Q: Which surface of the target does the binder cover?

A: The target is an iron-sulfur cluster biosynthesis family protein from Bacillaceae. The binder, an antibody Fv, covers a short helix rich in aromatic residues, the loops around it and a neighbouring strand. Every structure and binding change discussed here is a computational prediction, not an observation.

Q: The target sequence is: MNIYITESAETELLSRRPELTSNLLLIKFDIDGCGCVVSGVSKLIEVKEISEGEELLLCNSKCLKVAVQTQYKWAYDNTIIIEYSTTAKMFQLKSPNEMLNPRMMFVPLV

The starting design is: VH: QVQLVQSGAEVAKPGTSVKLSCKASGYTSTRTVAQWVKQRPGQGLEWIGTINPNNGFVGYAQKFQGKATLTADKSSKTVYMHLSSLASEDSAVYYCARFNPLLLSDEHYWGQGTSVTVSS VL: DIVMTQSHLSMSTSLGDPVSITCKASQDIKSLVAWYQQKPGQSPRRLIYSASNRDIGVPDRFTGSGAGTDFTFTISSVQAEDLAVYYCQQLYNLPFTFGGGTKLEIK

This is the structural model for those sequences.
């Protein structure tokens, strides 16, 4: 399983959080719903390190590292894509053939 | 607009096998995964297994290991379940359902069910 | 495997009354529970996903609550068309097990 980060997405992520050169991105299936956020959607989360049950993906970026939850790996395509839509002004999770999450929230470290 | 159409009712003898089909119509996306569910007469829902046509993953409940085999044909938007070594306890209605496991707010679709009757 | 327990096989209620159906998981499943309605002779229909979110077209009288191991499905004012069997399903880990079902009956 591998991940491709588009130039648009890499530029946007590093612009918002230069610390991502030292930190990591986790694609997390949000199961802990907090008020107005709908449970059961993928989010892109900045983390300092991966935890047990999380694994790094083979990634095209030289600067960014991306992990997923092993528990949900079966549900993704063999290749997934992080995109930033300048029209929608949103991150997106895609496969080569279809949209997986058209509005993927990015959650930086505080 | 999405419909899941399952194959017709089956009557089979013990020790034989059947292959059930579930075809999606009304969309071109294969993003959804398929799951299969068993329901015996007057009984509850029993999860059999899942297939992800996009990466080839197949997972089964332990009870159905060796009993059920799931396959998919992406070009025809059809998933299949093969039931082997049929016995009376395999007499049930079998449902397929499709959903997006990465976006649970997406619509959830069920087929109409296929009745399988195993009789001597 | 995660066991989902619906402690009541059936429940009786009167039209217009509230009813609550419970489901208990054998381990913490966060909020990854769906609730299904199955009317006689029909396929199941998902009403609730992620413990508390209604699907599109599901009337407001249907609600879900809970997290962790204890989940509740409530019909605030039972209608005649609500006579069905109700199932919970966990979507936390494979295999995605169902509860045993609770049949709603009207007195």
């Amino acid at each position: 399983m591998n991940i491709y980060i588009t130039e648009s997405a890499e530029t946007e992520l590093l612009s918002r959080r230069p610390e991502l050169t030292s930190n990591l991105l986790l694609i997390k299936f949000d199961i802990d719903g907090c008020g107005c956020v709908v449970s059961g959607v993928s989010k892109l989360i900045e983390v300092k390190e991966i935890s047990e049950g999380e694994e790094l993906l083979l990634c095209n970026s030289k600067c960014l590292k991306v992990a997923v939850q092993t528990q949900y790996k079966w549900a993704y395509d063999n290749t997934i894509i992080i995109e930033y839509s300048t029209t929608a002004k949103m991150f997106q999770l895609k496969s080569p053939n279809e949209m997986l999450n058209p509005r993927m929230m990015f959650v930086p470290l505080v | 607009q999405v419909q899941l159409v399952q194959s017709g009712a089956e009557v089979a003898k013990p020790g034989t096998s059947v292959k059930l089909s579930c075809k999606a119509s009304g969309y071109t996306s294969t993003r959804t995964v398929a799951q299969w569910v068993k329901q015996r007469p007057g009984q509850g829902l029993e999860w059999i297994g899942t297939i992800n046509p996009n990466n080839g993953f197949v997972g089964y409940a332990q009870k159905f290991q060796g009993k059920a085999t799931l396959t998919a044909d992406k070009s025809s938007k059809t998933v299949y379940m093969h039931l082997s070594s049929l016995a009376s306890e395999d007499s049930a209605v079998y449902y397929c359902a499709r959903f997006n496991p990465l976006l649970l707010s997406d619509e959830h679709y069920w087929g109409q069910g296929t009745s399988v009757t195993v009789s001597s | 495997d995660i066991v989902m327990t619906q402690s009541h096989l059936s429940m009786s209620t009167s039209l217009g009354d509230p009813v609550s159906i419970t489901c208990k998981a054998s381990q913490d499943i966060k909020s990854l529970v769906a609730w299904y309605q199955q009317k006689p002779g029909q396929s199941p229909r998902r009403l609730i996903y992620s413990a508390s979110n209604r699907d599109i077209g599901v009337p407001d009288r249907f609600t879900g609550s809970g997290a962790g191991t204890d989940f509740t499905f409530t019909i605030s004012s039972v209608q005649a068309e609500d006579l069905a069997v109700y199932y919970c399903q966990q979507l936390y880990n494979l295999p995605f097990t169902f509860g045993g079902g609770t049949k709603l009956e009207i007195k």

Where do they meet?

A: Numbering runs sequentially along each chain, and binder residues are marked VH or VL. The target's helical Trp74 lies against VH Val33, Phe57 and Pro101 and VL Leu94 and Phe96. VH Arg31 forms salt bridges with target Asp77 and Glu98, while the leucines of CDR-H3 reach target Phe29, Val41 and Tyr76.

Q: The first trial combines VH N52D and VL N93T. Is predicted binding stronger or weaker?

A: Stronger. VH Asn52 hydrogen-bonds to the backbone of target Trp74 and Ala75, whereas Asp only grazes Trp74. VL Thr93 hydrogen-bonds to target Tyr72, where Asn engaged Gln71. The pose shifts, letting VH Leu102 pack against target Phe29 and Leu100 and form a backbone hydrogen bond with Val41. That seating may outweigh the lost bonds, though neither mutation can take the credit alone. Both carry forward in the running best.

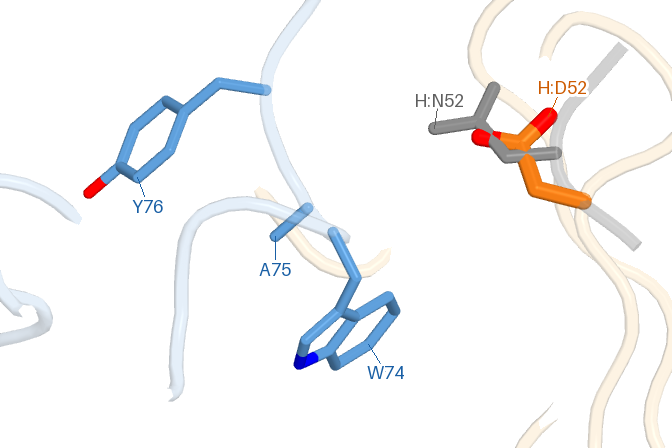
VH N52D near target Trp74, Ala75 and Tyr76, with the old side chain gray, the new one orange and the target's residues blue. Throughout, dashed lines are the polar contacts of just the one model drawn; the text follows the consensus of the predictions, so the two can differ.

Q: Is VH R31N with VH D52N likely to gain or lose affinity?

A: It is predicted to lose affinity. VH Asn52 regains a bond to the target's Trp74 backbone. However, VH Arg31 bonds to the backbone of target Ala75 and lies against Glu98 and Leu100, and the shorter Asn keeps only Glu98. Several VL contacts also disappear. Lost reach is a plausible cost, and the running best stays.

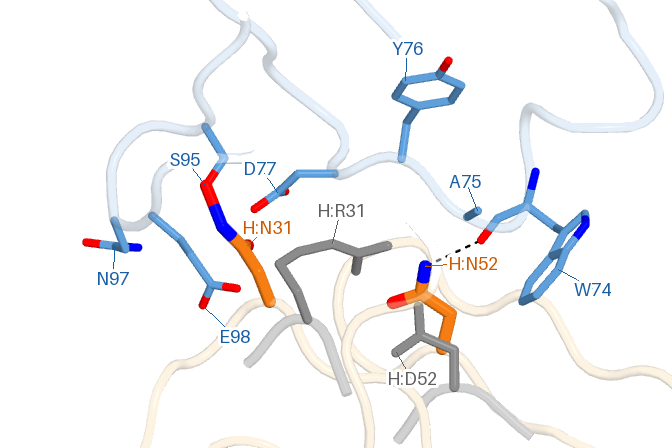
VH R31N and D52N with the target's Trp74 to Asp77 stretch and Glu98.

Q: Would VH R31N with VH L104P hurt binding?

A: Yes, it is predicted to hurt badly. No reliable pose emerges, so there are no new contacts to read. Besides shortening VH Arg31, the pair replaces VH Leu104, which rests on target Val41. Proline restricts the backbone and might distort CDR-H3, but this trial cannot separate the two effects.

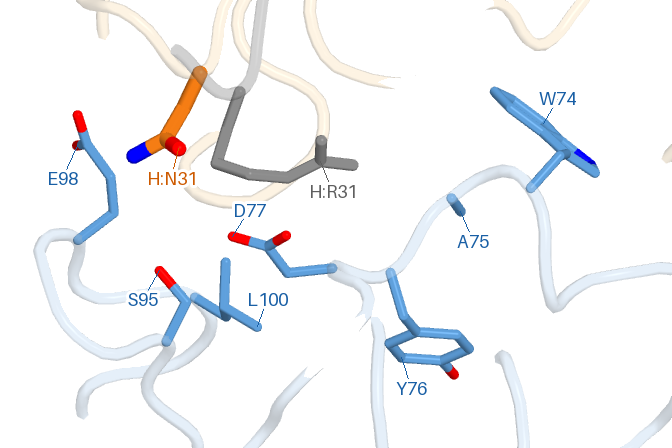
VH R31N laid onto the earlier design's pose, near target Ala75, Asp77, Glu98 and Leu100.

Q: What outcome would you anticipate from VH S105I alone?

A: A steep decline in predicted binding, with no dependable pose. VH Ser105 hydrogen-bonds to the backbone of target Val37. Isoleucine has no hydroxyl and adds branched bulk, so this spot beside a target loop probably suits a small polar residue better.

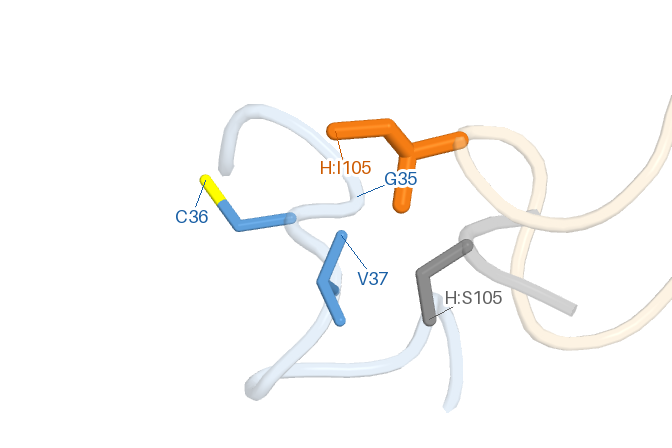
VH S105I beside target Gly35, Cys36 and Val37.

Q: Briefly, what is the expected effect of VH R31N by itself?

A: It is expected to diminish binding greatly, and the complex has no convincing pose. This background seems to rely on VH Arg31 reaching target Ala75, Glu98 and Leu100. The mutation alone is therefore enough to account for the poor result when it accompanies VH L104P.

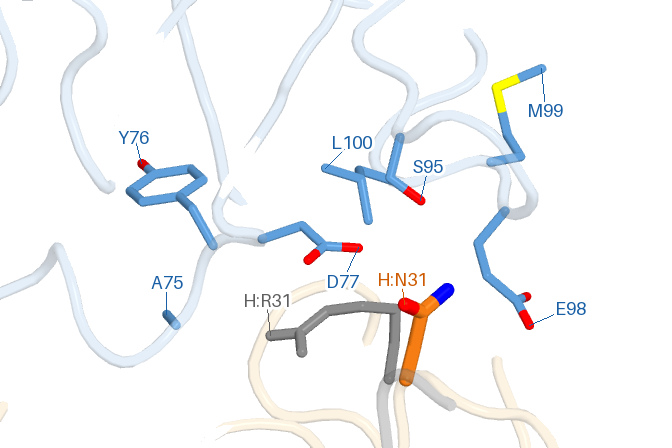
VH R31N laid onto the earlier design's pose, with target Ala75 to Asp77 and Glu98 to Leu100.

Q: Does VH D52N with VL F96L bind more tightly than the running best?

A: Yes, more tightly in the model. Where VH Asp52 hardly meets target Trp74, Asn bonds to the backbone of Trp74 and Tyr76. Its amide can donate hydrogen bonds to backbone carbonyls, which a charged carboxylate cannot. VH Asn55 also gains backbone bonds, to target Lys73 and Tyr76, although VH Arg31 loses its bond to Ala75. VL Leu96 packs against Trp74 as Phe did. The polar network may explain the gain, but neither mutation is isolated. The pair joins the running best.

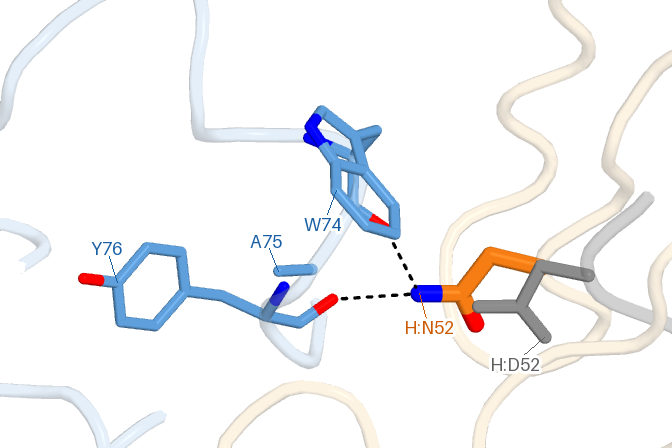
VH D52N beside target Trp74, Ala75 and Tyr76.

Q: On this new background, is VH R31N with VH L104P predicted to be stronger or weaker?

A: Much weaker. VH Arg31 now only brushes target Glu98, and Asn packs against it, so little seems lost there. VH Pro104, however, gives up leucine's contact with target Val41. VH Leu102 also loses its backbone bond to Val41, and VH Leu103 leaves target Pro102. Despite new contacts nearby, a displaced CDR-H3 tip is the likely cost.

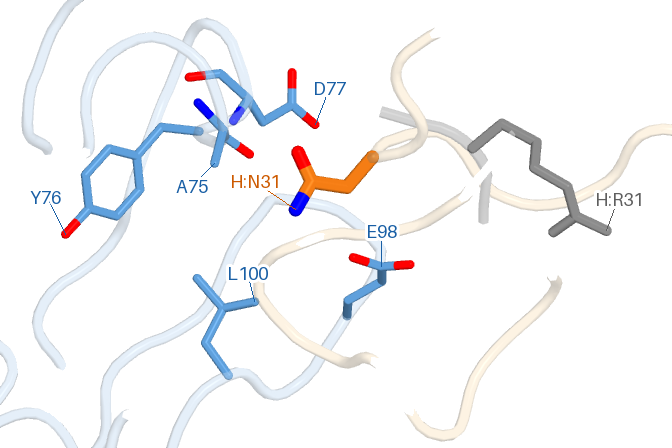
VH R31N near target Ala75, Asp77, Glu98 and Leu100, with the old binder laid onto the new pose.

Q: Should VH R31N with VH S105I gain or lose affinity?

A: It is predicted to lose a great deal. VH Asn31 makes only glancing contacts, much as Arg does. VH Ile105 packs against target Val37, where Ser skims Val38, but VH Leu102 loses its bond to Val41, Leu104 its packing there, and Leu103 its contact with target Pro102. The added contact apparently comes at the price of the loop's fit.

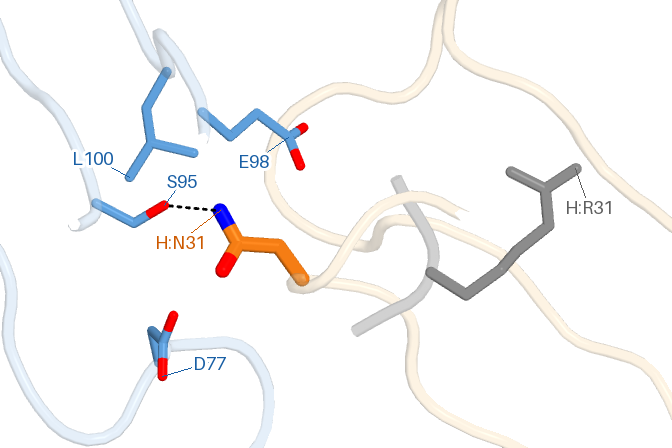
VH R31N near target Asp77, Ser95, Glu98 and Leu100, with the old binder laid onto the new pose.

Q: Would VL L32G with VL S50G hurt?

A: Yes, it is predicted to hurt. VL Leu32 covers target Phe29, Ile31 and Val41, while Gly scarcely reaches Ile31. VL Ser50 has only a faint contact with Ile31, and Gly has no lasting one. Uncovering that hydrophobic patch is the likelier cause, although the mutations come together.

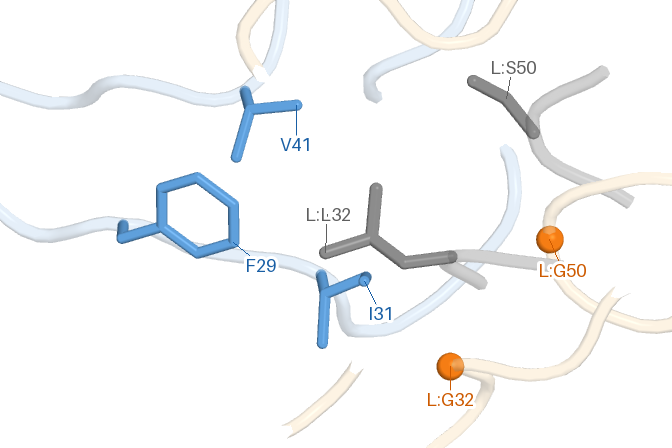
VL L32G and S50G with target Phe29, Ile31 and Val41.

Q: What would you anticipate from VH T28I with VH E107K?

A: A decline in predicted binding. Neither position touches the target consistently, before or after, so the contacts do not explain it. The running best is unchanged.

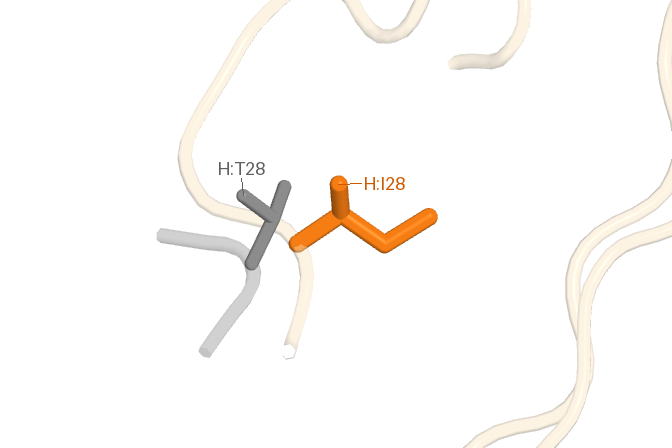
VH T28I, with no target residue close enough to be drawn.

Q: In short, what effect is expected from VH R31N with VH F57L?

A: It is expected to enhance binding. VH Asn31 packs against target Glu98 and Leu100 and bonds to Glu98 through its own backbone, whereas Arg is barely engaged. VH Leu57 keeps phenylalanine's contact with target Trp74 and adds Lys73. Either may contribute, and the cost of R31N evidently depends on its surroundings. Both carry forward.

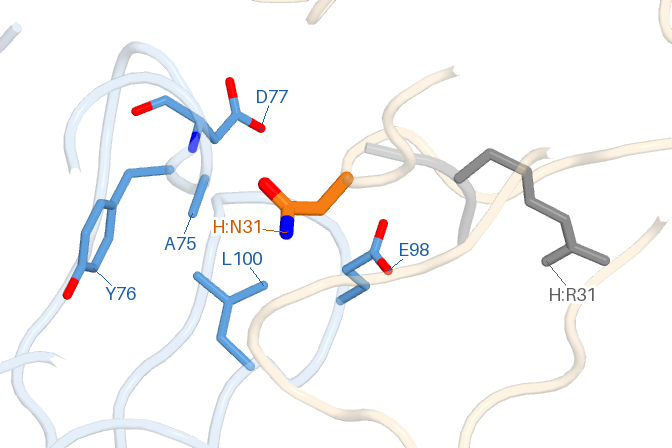
VH R31N near target Ala75, Tyr76, Glu98 and Leu100, with the old binder laid onto the new pose.

Q: Does VL S52N with VL Y92W bind more tightly than the running best?

A: No, predicted binding is about equal. VL position 52 stays marginal, moving from target Gly35 to Cys34. VL Trp92 keeps tyrosine's packing on target Phe29 and backbone bond to Tyr72, and adds Asp30, which also forms a salt bridge with VL Lys30. But VL Thr93 loses its bond to Tyr72, and VL Leu96 leaves Trp74. Gains and losses may cancel, and the pair is not kept.

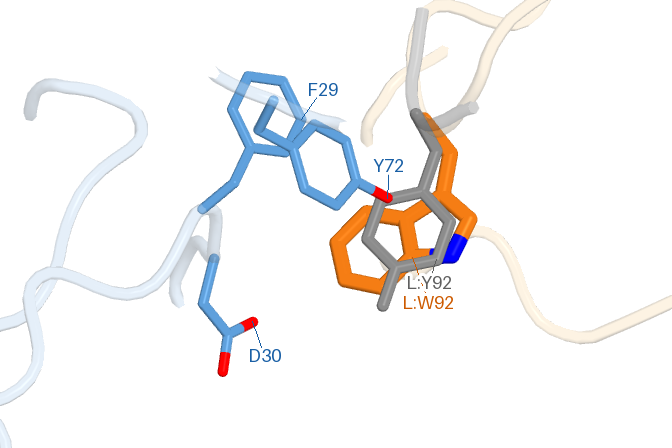
VL Y92W with target Phe29, Asp30 and Tyr72.

Q: With VH N31R and VH L102F, is predicted binding stronger or weaker?

A: Far weaker, with no trustworthy pose. VH Leu102 nestles among target Phe29, Ala75, Tyr76 and Leu100 while its backbone bonds to Val41, and a rigid ring may not fit there. Arg at VH position 31 replaces Asn's contacts with an unknown arrangement, but earlier designs accommodate it. That makes Phe the stronger suspect, without proving it.

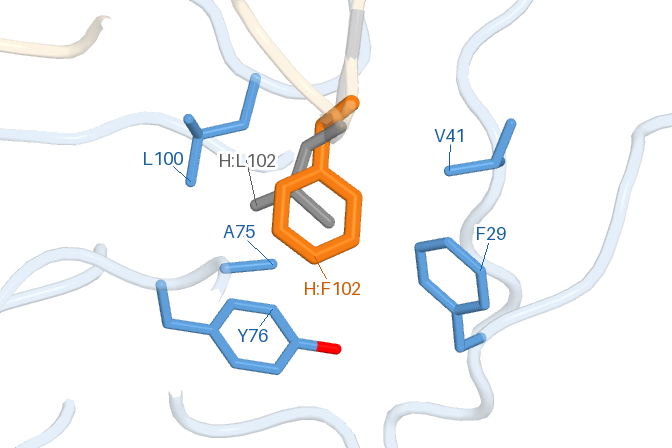
VH L102F among target Phe29, Val41, Ala75, Tyr76 and Leu100.

Q: Is VH N31Y alone likely to gain or lose affinity?

A: It is predicted to gain. VH Tyr31 retains Asn's packing against target Glu98 and Leu100. It gives up the backbone bond to Glu98, but extends to Ala75, Tyr76 and Asp77, lying against them and hydrogen-bonding to their backbone. A ring with a polar tip seems well suited to spanning the strand and the end of the helix. This mutation enters the running best.

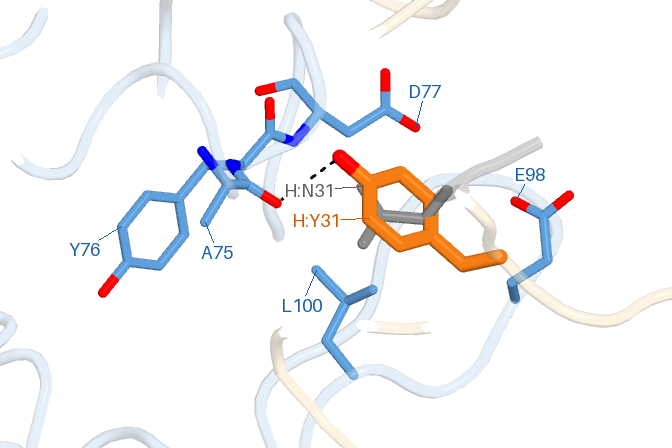
VH N31Y with target Ala75, Tyr76, Asp77, Glu98 and Leu100.

Q: Would VH P101Y hurt binding?

A: Yes, severely in the prediction, and no credible pose remains. VH Pro101 sits against target Trp74 and Ala75. Tyrosine is much larger and removes proline's backbone constraint, so it may crowd the helix or unsettle CDR-H3.

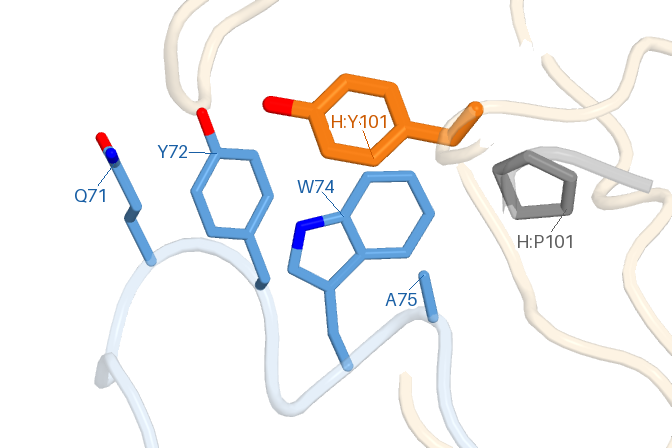
VH P101Y beside target Gln71, Tyr72, Trp74 and Ala75.

Q: Which design is best overall?

A: The one from the VH N31Y trial. Relative to the start it carries VH R31Y and F57L and VL N93T and F96L, with VH Asn52 restored. Its predicted binding is far better, and its interface is modelled with confidence.

Its sequence is: VH: QVQLVQSGAEVAKPGTSVKLSCKASGYTSTYTVAQWVKQRPGQGLEWIGTINPNNGLVGYAQKFQGKATLTADKSSKTVYMHLSSLASEDSAVYYCARFNPLLLSDEHYWGQGTSVTVSS VL: DIVMTQSHLSMSTSLGDPVSITCKASQDIKSLVAWYQQKPGQSPRRLIYSASNRDIGVPDRFTGSGAGTDFTFTISSVQAEDLAVYYCQQLYTLPLTFGGGTKLEIK

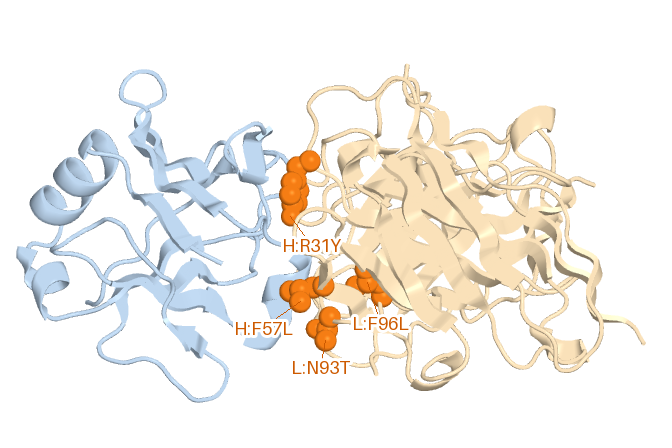
The whole final complex, with the target pale blue, the binder pale orange and side chains that differ from the start as orange spheres.

Q: What does this target want from a binder?

A: The predictions favor hydrogen-bond donors facing the exposed backbone from target Lys73 to Asp77, supplied by VH Tyr31, Asn52 and Asn55. They favor compact hydrophobic residues around target Trp74, namely VH Leu57 and Pro101 and VL Leu94. VH Leu102 and Leu104 and VL Leu32 cover the hydrophobic patch around target Phe29 and Val41, helped by an aromatic at VL position 92, while VL Thr93 bonds to target Tyr72.

They disfavor bulk at VH positions 101 and 105. From paired mutations, and so less certainly, they also disfavor Phe at VH 102, Pro at VH 104 and Gly at VL 32. Above all, they favor keeping the CDR-H3 tip seated against target Val41.